The binding site on the Bacteroidota small ribosomal subunit protein bS6 poses a mixed chemical problem. Its strands, loops and helix expose aliphatic and aromatic side chains among arginines and lysines, so a binder has to cover greasy surface while accommodating positive charge. The binder here is a helical miniprotein of 76 residues. All structures and outcomes below are computed predictions, not laboratory measurements.

Target sequence: MTNRYETVFILTPVLSEDQTKEAVKKFKDLIKKGRGKVHHEESWGMRKLAYPIQKKSTGFYHLFEFESDAPFVDKLETEYRRDERVLRFMTVKMDKHHVAFAERRRNKMAAGNTGDAPAAERPARRSRKEENVNEQNS

Starting binder: QEEEEELEKDLKKLLYVLLRMAKQLNPKMVKKVKEKFIELKKENPDISIDDFYIPMTEFIIKAKDEFEEEEEEENQ

Predicted structure:
């Protein structure tokens, strides 16, 4: 019996772009080898951590949405823990409401508003700076 | 007005999803995740669903680690 899961993991920022891609590929291949099916993946990119991990203040976030049996999740998380490149991770089971929400979010991303400015990375810049007295005091 | 009502429905669905995630990881997190959601919405009343999901997921990962550390300290 299989379930739908969402997993998010954080890779150390000291990796090169190629090393980062290799780490992502390792876990994607692990899911496929475990007879799972990857339904979706997202790279959230380099993000500031809410708290330092191993004296790092940033990390590379990646998301998989996949289908597998429950015992495989234990294997996946064991491999996360064994891999020194993985700083933190989270895996949760998706019920139908969670799946529907994820599909809605994906559809908004695909509708052509390239998500080039996630809220966490957008500076509080205002084009009204020239028109307003105080650009940064709000 | 229909757009504002649709946004509120989407926010309730998101909150439901986030609380279900928190409950799976550690039921003690549920209250904290709900409080953070309310705080973030209050600070950003025009926030979009996409702008909510990623920071809330980051918060959940942080909270998971914090509760694990507290449980380890109690288990001395």
């Amino acid at each position: 019996m299989t379930n739908r899961y969402e997993t998010v993991f954080i890779l150390t920022p000291v990796l090169s772009e190629d090393q980062t891609k290799e780490a992502v590929k390792k876990f994607k291949d692990l899911i496929k080898k475990g007879r799972g099916k990857v339904h979706h993946e997202e790279s959230w990119g380099m993000r500031k951590l809410a708290y330092p991990i191993q004296k790092k203040s940033t990390g590379f976030y990646h998301l998989f949405e996949f289908e597998s049996d429950a015992p495989f999740v234990d294997k996946l998380e064991t491999e996360y823990r064994r891999d020194e490149r993985v700083l933190r991770f989270m895996t949760v089971k998706m019920d139908k409401h969670h799946v529907a929400f994820a599909e809605r979010r994906r559809n908004k991303m695909a509708a052509g508003n390239t998500g080039d400015a996630p809220a966490a990375e957008r500076p509080a810049r205002r084009s009204r700076k020239e028109e307003n007295v105080n650009e940064q005091n709000s | 007005q229909e757009e504002e009502e649709e946004l509120e429905k989407d926010l309730k669905k998101l909150l439901y999803v986030l609380l279900r995630m928190a409950k799976q990881l550690n039921p003690k997190m549920v209250k904290k995740v709900k409080e953070k959601f309310i705080e973030l919405k209050k600070e950003n009343p025009d926030i979009s669903i996409d702008d909510f999901y990623i920071p809330m997921t980051e918060f959940i990962i942080k909270a998971k680690d914090e509760f694990e550390e507290e449980e380890e300290e109690e288990n001395q």

Each mutant is built on the reference, the best design so far, initially the starting binder. Substitutions are always in the binder.

## Mutant 1

In L14->N/I54->Y, the original leucine on helix 1 touches target F101, and the isoleucine on helix 3 lies against target W44 and R47. The mutant complex is predicted to be looser than the reference.

N14 still meets F101, while Y54 keeps W44 and trades R47 for a hydrogen bond to target R105. Binder D10 loses its salt bridge to target R104. That loss, or a polar amide against an aromatic ring, may be the cost.

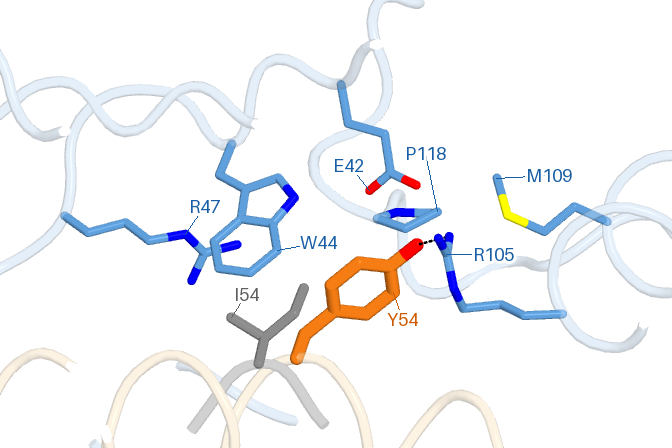
I54->Y, with the old side chain gray, the new one orange and target residues, including W44, R47 and R105, blue. The close-ups each come from a single predicted structure, whose polar contacts are dashed; the text goes by what most predictions agree on, which may be fewer bonds.

## Mutant 2

I54->E/K64->E replaces the same isoleucine and a helix 3 lysine that grazes target F89. Modelled binding deteriorates versus the reference.

E54 stays against target W44 and forms a salt bridge with target R47, while E64 has no lasting partner. The new ion pair may not repay placing a carboxylate beside tryptophan, though K64->E could also contribute.

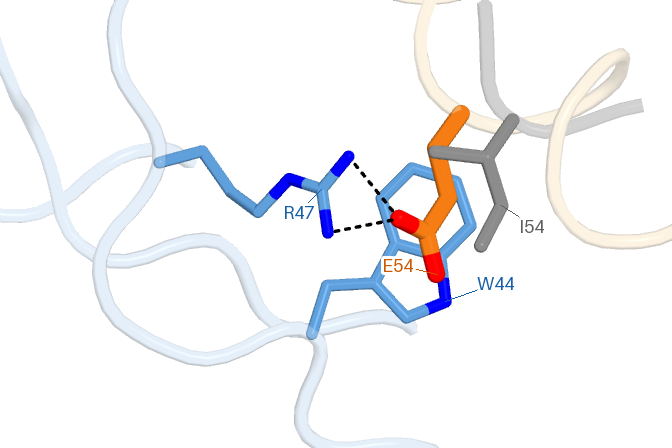
I54->E beside target W44 and R47.

## Mutant 3

L25->P/I60->S/I61->A alters residues facing the target's strands. L25 on helix 1 covers target M90 and V92; on helix 3, I60 brushes M90 and I61 contacts target V8, R88 and M90. Compared with the reference, predicted binding is judged far worse.

No reliable bound arrangement emerges, so new contacts cannot be read. Proline tends to disrupt helices, and serine and alanine remove nonpolar bulk, so together they plausibly undermine the hydrophobic center of the interface.

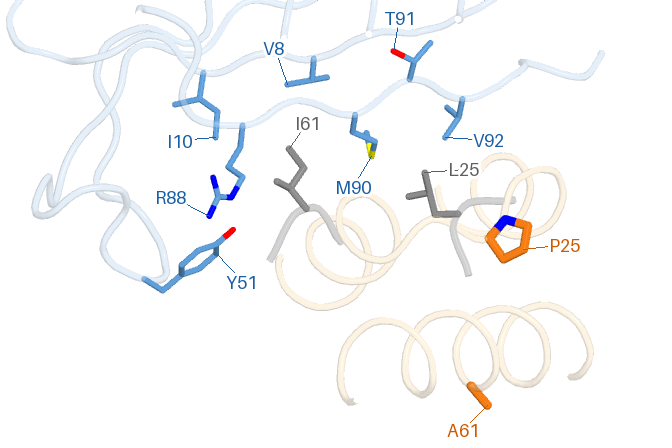
I61->A and L25->P, laid onto the reference pose, near target V8, R88, M90 and V92.

## Mutant 4

D51->M/E58->V/I61->F lies entirely on helix 3. D51 has no stable contact, E58 pairs with target R47 and touches target Y61, and I61 sits over the strands. The predicted complex is about as tight as the reference, which stays.

M51 remains free, and V58 gives up the salt bridge but touches target A50 and Y61. F61 keeps isoleucine's partners and adds target I10, Y61 and F89. There seems to be room for a ring here, although gains and losses may cancel.

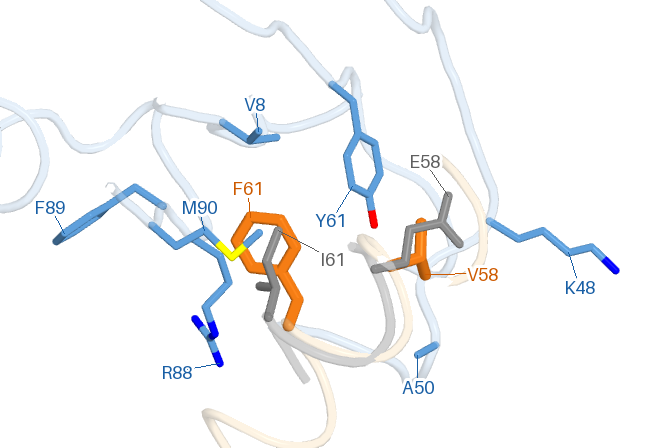
I61->F and E58->V among target V8, A50, Y61, R88, F89 and M90.

## Mutant 5

In D10->Y/M21->S/Y53->M, helix 1 residue D10 pairs with target R104, and M21 nestles among target M90, V92 and H98. Y53 on helix 3 hydrogen-bonds to target E6 and lies against target W44, F101 and R105. Computed binding falls sharply versus the reference.

The binder cannot be placed with confidence. Removing an ion pair, a long nonpolar side chain and a well-connected aromatic at once is probably too much, but their shares are unknown.

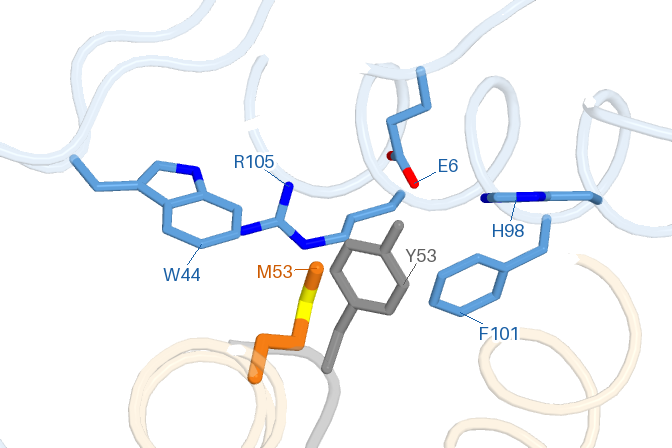
Y53->M with target E6, W44, H98, F101 and R105.

## Mutant 6

K13->W/K62->F replaces a helix 1 lysine with no persistent contact and a helix 3 lysine resting on target Y51. Set against the reference, predicted binding is judged better, and both substitutions are carried forward.

W13 lies along target A100, F101 and R104 and hydrogen-bonds to the backbone of target H97. F62 settles among target I10, L49, A50, Y51, I53 and R88. Covering nonpolar surface and removing positive charge near a basic site could both help; neither substitution is tested alone.

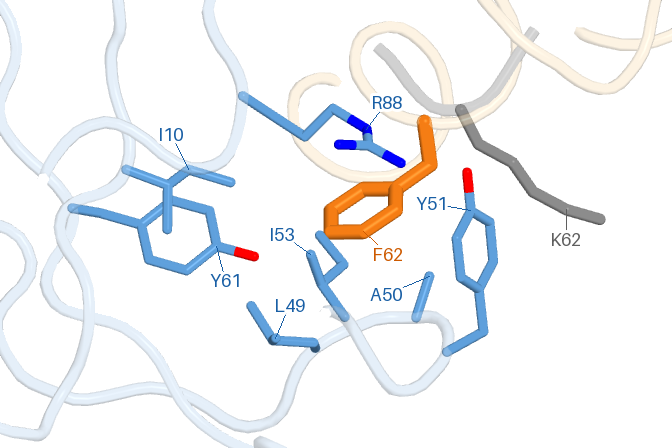
K62->F among target I10, L49, A50, Y51, I53 and R88.

## Mutant 7

M21->S/N44->E/E58->M changes the methionine against target M90, V92 and H98, a loop asparagine with no regular partner, and the glutamate bonded to target R47 and Y61. The complex is expected to be much looser than the reference.

S21 hydrogen-bonds to H98 but no longer reaches M90. M58 touches target W44, R47 and Y61, and E44 stays free. The binder shifts, and its E6 and D10 lose their salt bridges to target R104. Both mutants carrying M21->S fare very poorly, which suggests, without isolating it, a need for nonpolar bulk there.

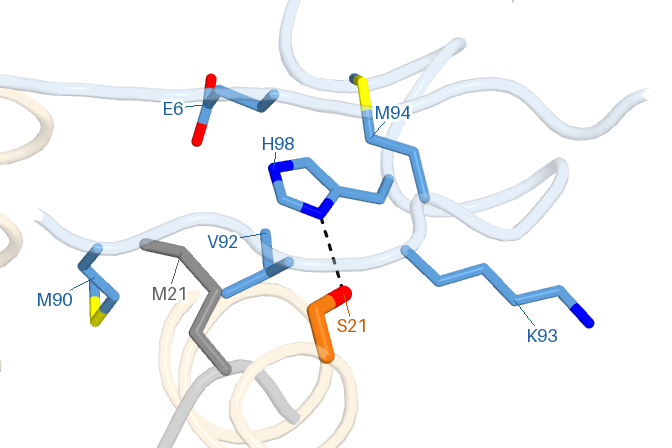
M21->S near target M90, V92 and H98.

## Mutant 8

In D50->S/T57->I, both on helix 3, the aspartate pairs with target R105 and touches target M109, while the threonine meets target V8 and W44. Modelled binding improves, and this mutant becomes the reference.

S50 keeps M109 and exchanges the salt bridge for a hydrogen bond to the R105 backbone. I57 retains threonine's partners and adds target M90. A fully nonpolar side chain probably suits this greasy strand surface better than a hydroxyl, though serine may share the credit.

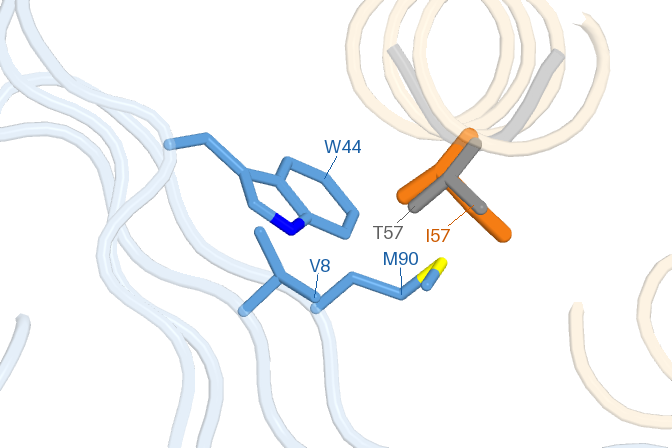
T57->I against target V8, W44 and M90.

## Mutant 9

Q24->H/P55->T/F62->L replaces a helix 1 glutamine that touches target V92 and hydrogen-bonds to the target K93 backbone, an unengaged helix 3 proline, and the phenylalanine beside the target's Y51 loop. Predicted binding is judged roughly equivalent, so the reference stands.

H24 keeps only V92, and T55 finds no partner. L62 retains most of the ring's contacts, and its backbone hydrogen-bonds to Y51. Leucine appears an adequate nonpolar substitute.

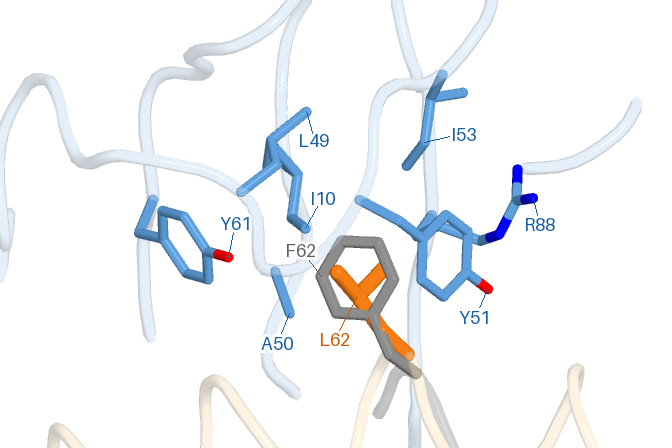
F62->L with target I10, L49, A50, Y51, I53 and R88.

## Mutant 10

W13->V/F62->I exchanges the aromatics lying near target F101 and Y51, respectively, for branched aliphatics. The modelled complex is likely no different in tightness from the reference, which is retained.

V13 touches only F101, and I62 meets target A50, Y51 and I53, while binder I61 picks up target I10 and F89. The gain in mutant 6 may therefore owe more to replacing lysines with nonpolar residues than to the rings themselves.

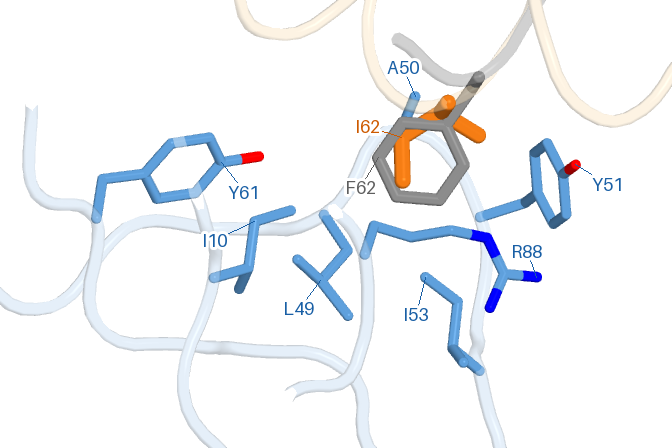
F62->I near target A50, Y51 and I53.

## Mutant 11

E58->R/F62->W changes the glutamate that pairs with target R47 and enlarges the ring contacting the target's Y51 loop, I10 and R88. Computed binding holds steady, and the reference is unchanged.

The binder repositions, with R58 against target L49 and A50, and W62 against A50 and Y51. Tolerance of a charge reversal suggests that the R47 salt bridge contributes little overall.

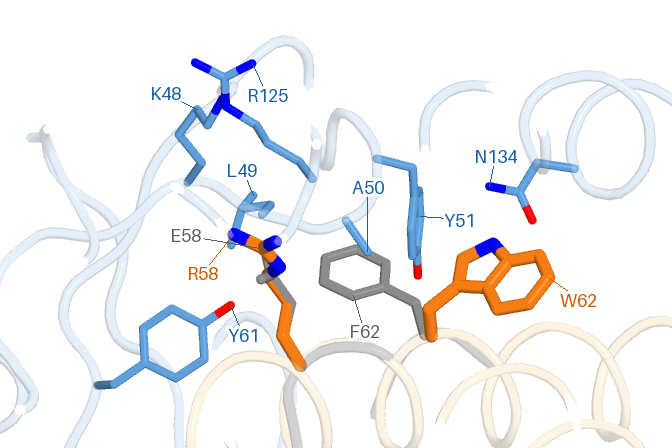
F62->W and E58->R, with the old binder laid onto the new pose, near target L49, A50, Y51 and Y61.

## Mutant 12

In E2->A/V17->A/I60->V, E2 has no settled contact, V17 on helix 1 rests on target H98 and F101, and I60 touches target M90. Against the reference, predicted binding is judged much worse.

A2 remains free and V60 still meets M90, but A17 falls short of F101, and binder W13 loses its hydrogen bond to target H97. A packing gap at position 17 is a plausible cause, although the substitutions are not separated.

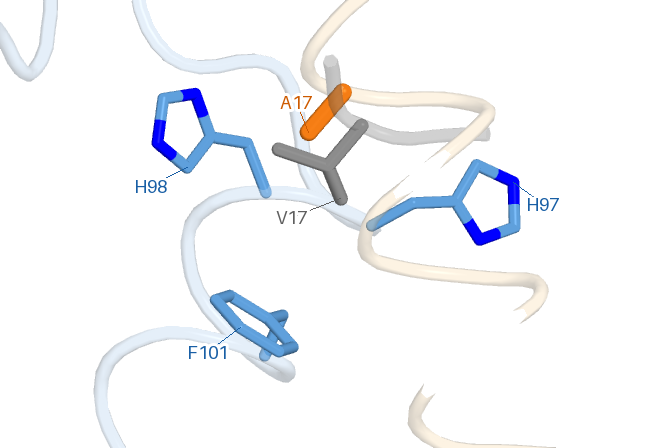
V17->A facing target H97, H98 and F101.

## Mutant 13

D10->N/Y16->N/Y53->F alters a salt bridge partner of target R104, a helix 1 tyrosine against target H97, and the tyrosine hydrogen-bonded to target E6 and H98. The complex is predicted to be less tight than the reference.

N10 only skims target F101 and R104, and N16 disengages. F53 keeps target W44, F101 and R105 but, lacking a hydroxyl, loses the hydrogen bonds. The missing polar interactions probably matter, as may the lost H97 contact.

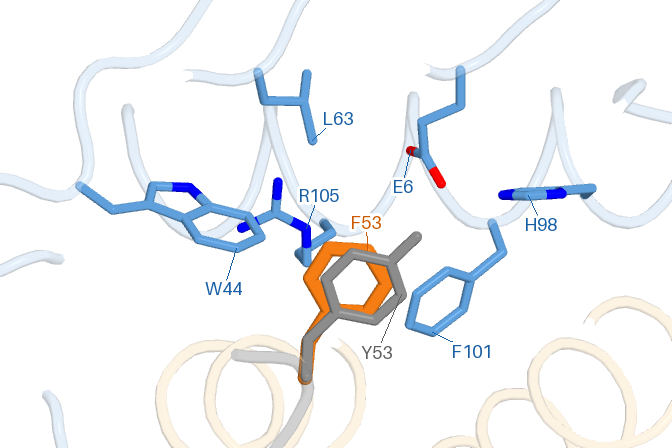
Y53->F among target E6, W44, H98, F101 and R105.

## Mutant 14

In L7->R/E58->I/E66->R, L7 on helix 1 has no consistent partner, E58 contacts target R47 and Y61, and E66 on helix 3 leans on target Y51. Predicted binding improves over the reference, and all three substitutions are kept.

Neither arginine engages the target steadily, and I58 keeps Y61 without the salt bridge. These contacts do not explain the gain, though they again suggest that the R47 ion pair is dispensable.

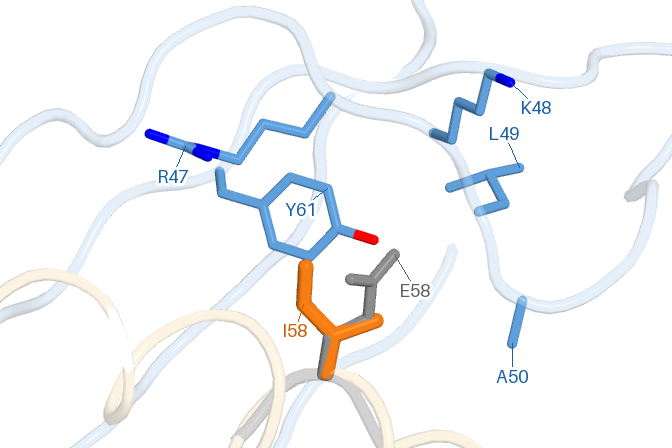
E58->I near target R47, A50 and Y61.

## Mutant 15

E6->I/Y53->R/F62->E replaces a helix 1 glutamate paired with target R104, the tyrosine against target W44 and F101, and the phenylalanine at the target's Y51 loop. Relative to the reference, modelled binding is judged worse.

I6 hardly reaches R104. R53 forms salt bridges with target E6 and E42, but leaves the aromatics and sits near the like charge of target R105. E62 hydrogen-bonds to the loop backbone while losing target I10, I53 and R88. The new polar bonds apparently fail to offset what is lost.

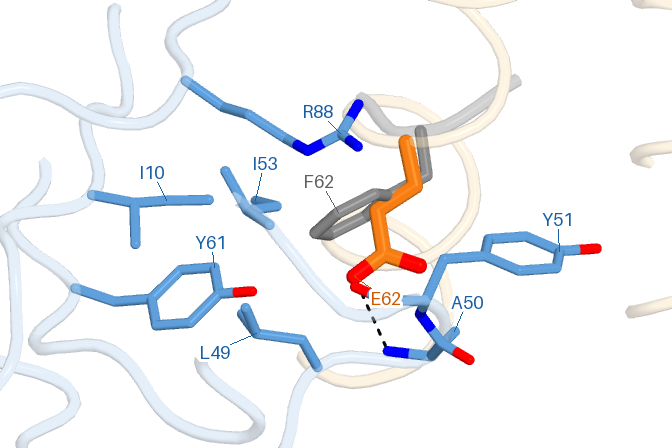
F62->E beside target L49, A50, Y51 and R88.

## Mutant 16

I54->L/D65->L changes the isoleucine on target W44 and R47 and a helix 3 aspartate salt-bridged to target R88. The complex is expected to be looser than the reference.

L54 keeps the same partners, and L65 touches target Y51 and R88 without an ion pair. Losing that charge pairing is the simplest explanation, but altered branching at position 54 could also count.

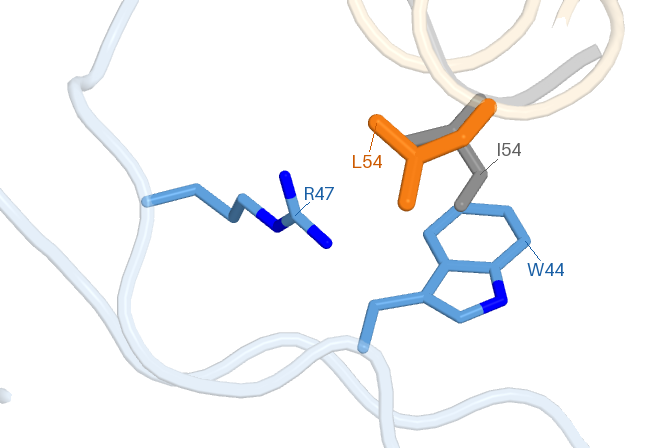
I54->L against target W44 and R47.

## The resulting design

The best design is mutant 14, carrying L7->R/K13->W/D50->S/T57->I/E58->I/K62->F/E66->R. It is predicted to bind far better than the starting binder, with a confidently modelled interface.

Final sequence: QEEEEEREKDLKWLLYVLLRMAKQLNPKMVKKVKEKFIELKKENPDISISDFYIPMIIFIIFAKDRFEEEEEEENQ

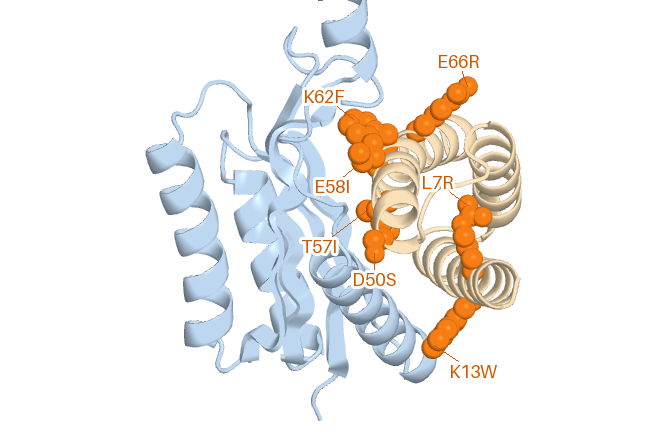
The final complex, with the target pale blue, the binder pale orange and side chains that differ from the start as orange spheres.

The predictions favor a broad nonpolar face across binder helices 1 and 3. Binder V17, M21 and L25 cover the target from F101 and H98 to V92 and M90, while binder I54, I57, I60 and I61 cover target W44, V8 and M90. Positions 13 and 62 suit nonpolar side chains of several sizes, and position 58 needs no acid. The favored polar features are binder Y53, combining ring packing with hydrogen bonds, and acids at binder positions 6, 10 and 65 facing target R104 and R88.

Because every mutant combines substitutions, these preferences are inferences. The predictions disfavor shrinking the central hydrophobic residues to alanine or serine, putting proline at position 25, and trading nonpolar packing at positions 53, 54 or 62 for charge, even when a new salt bridge or hydrogen bond forms.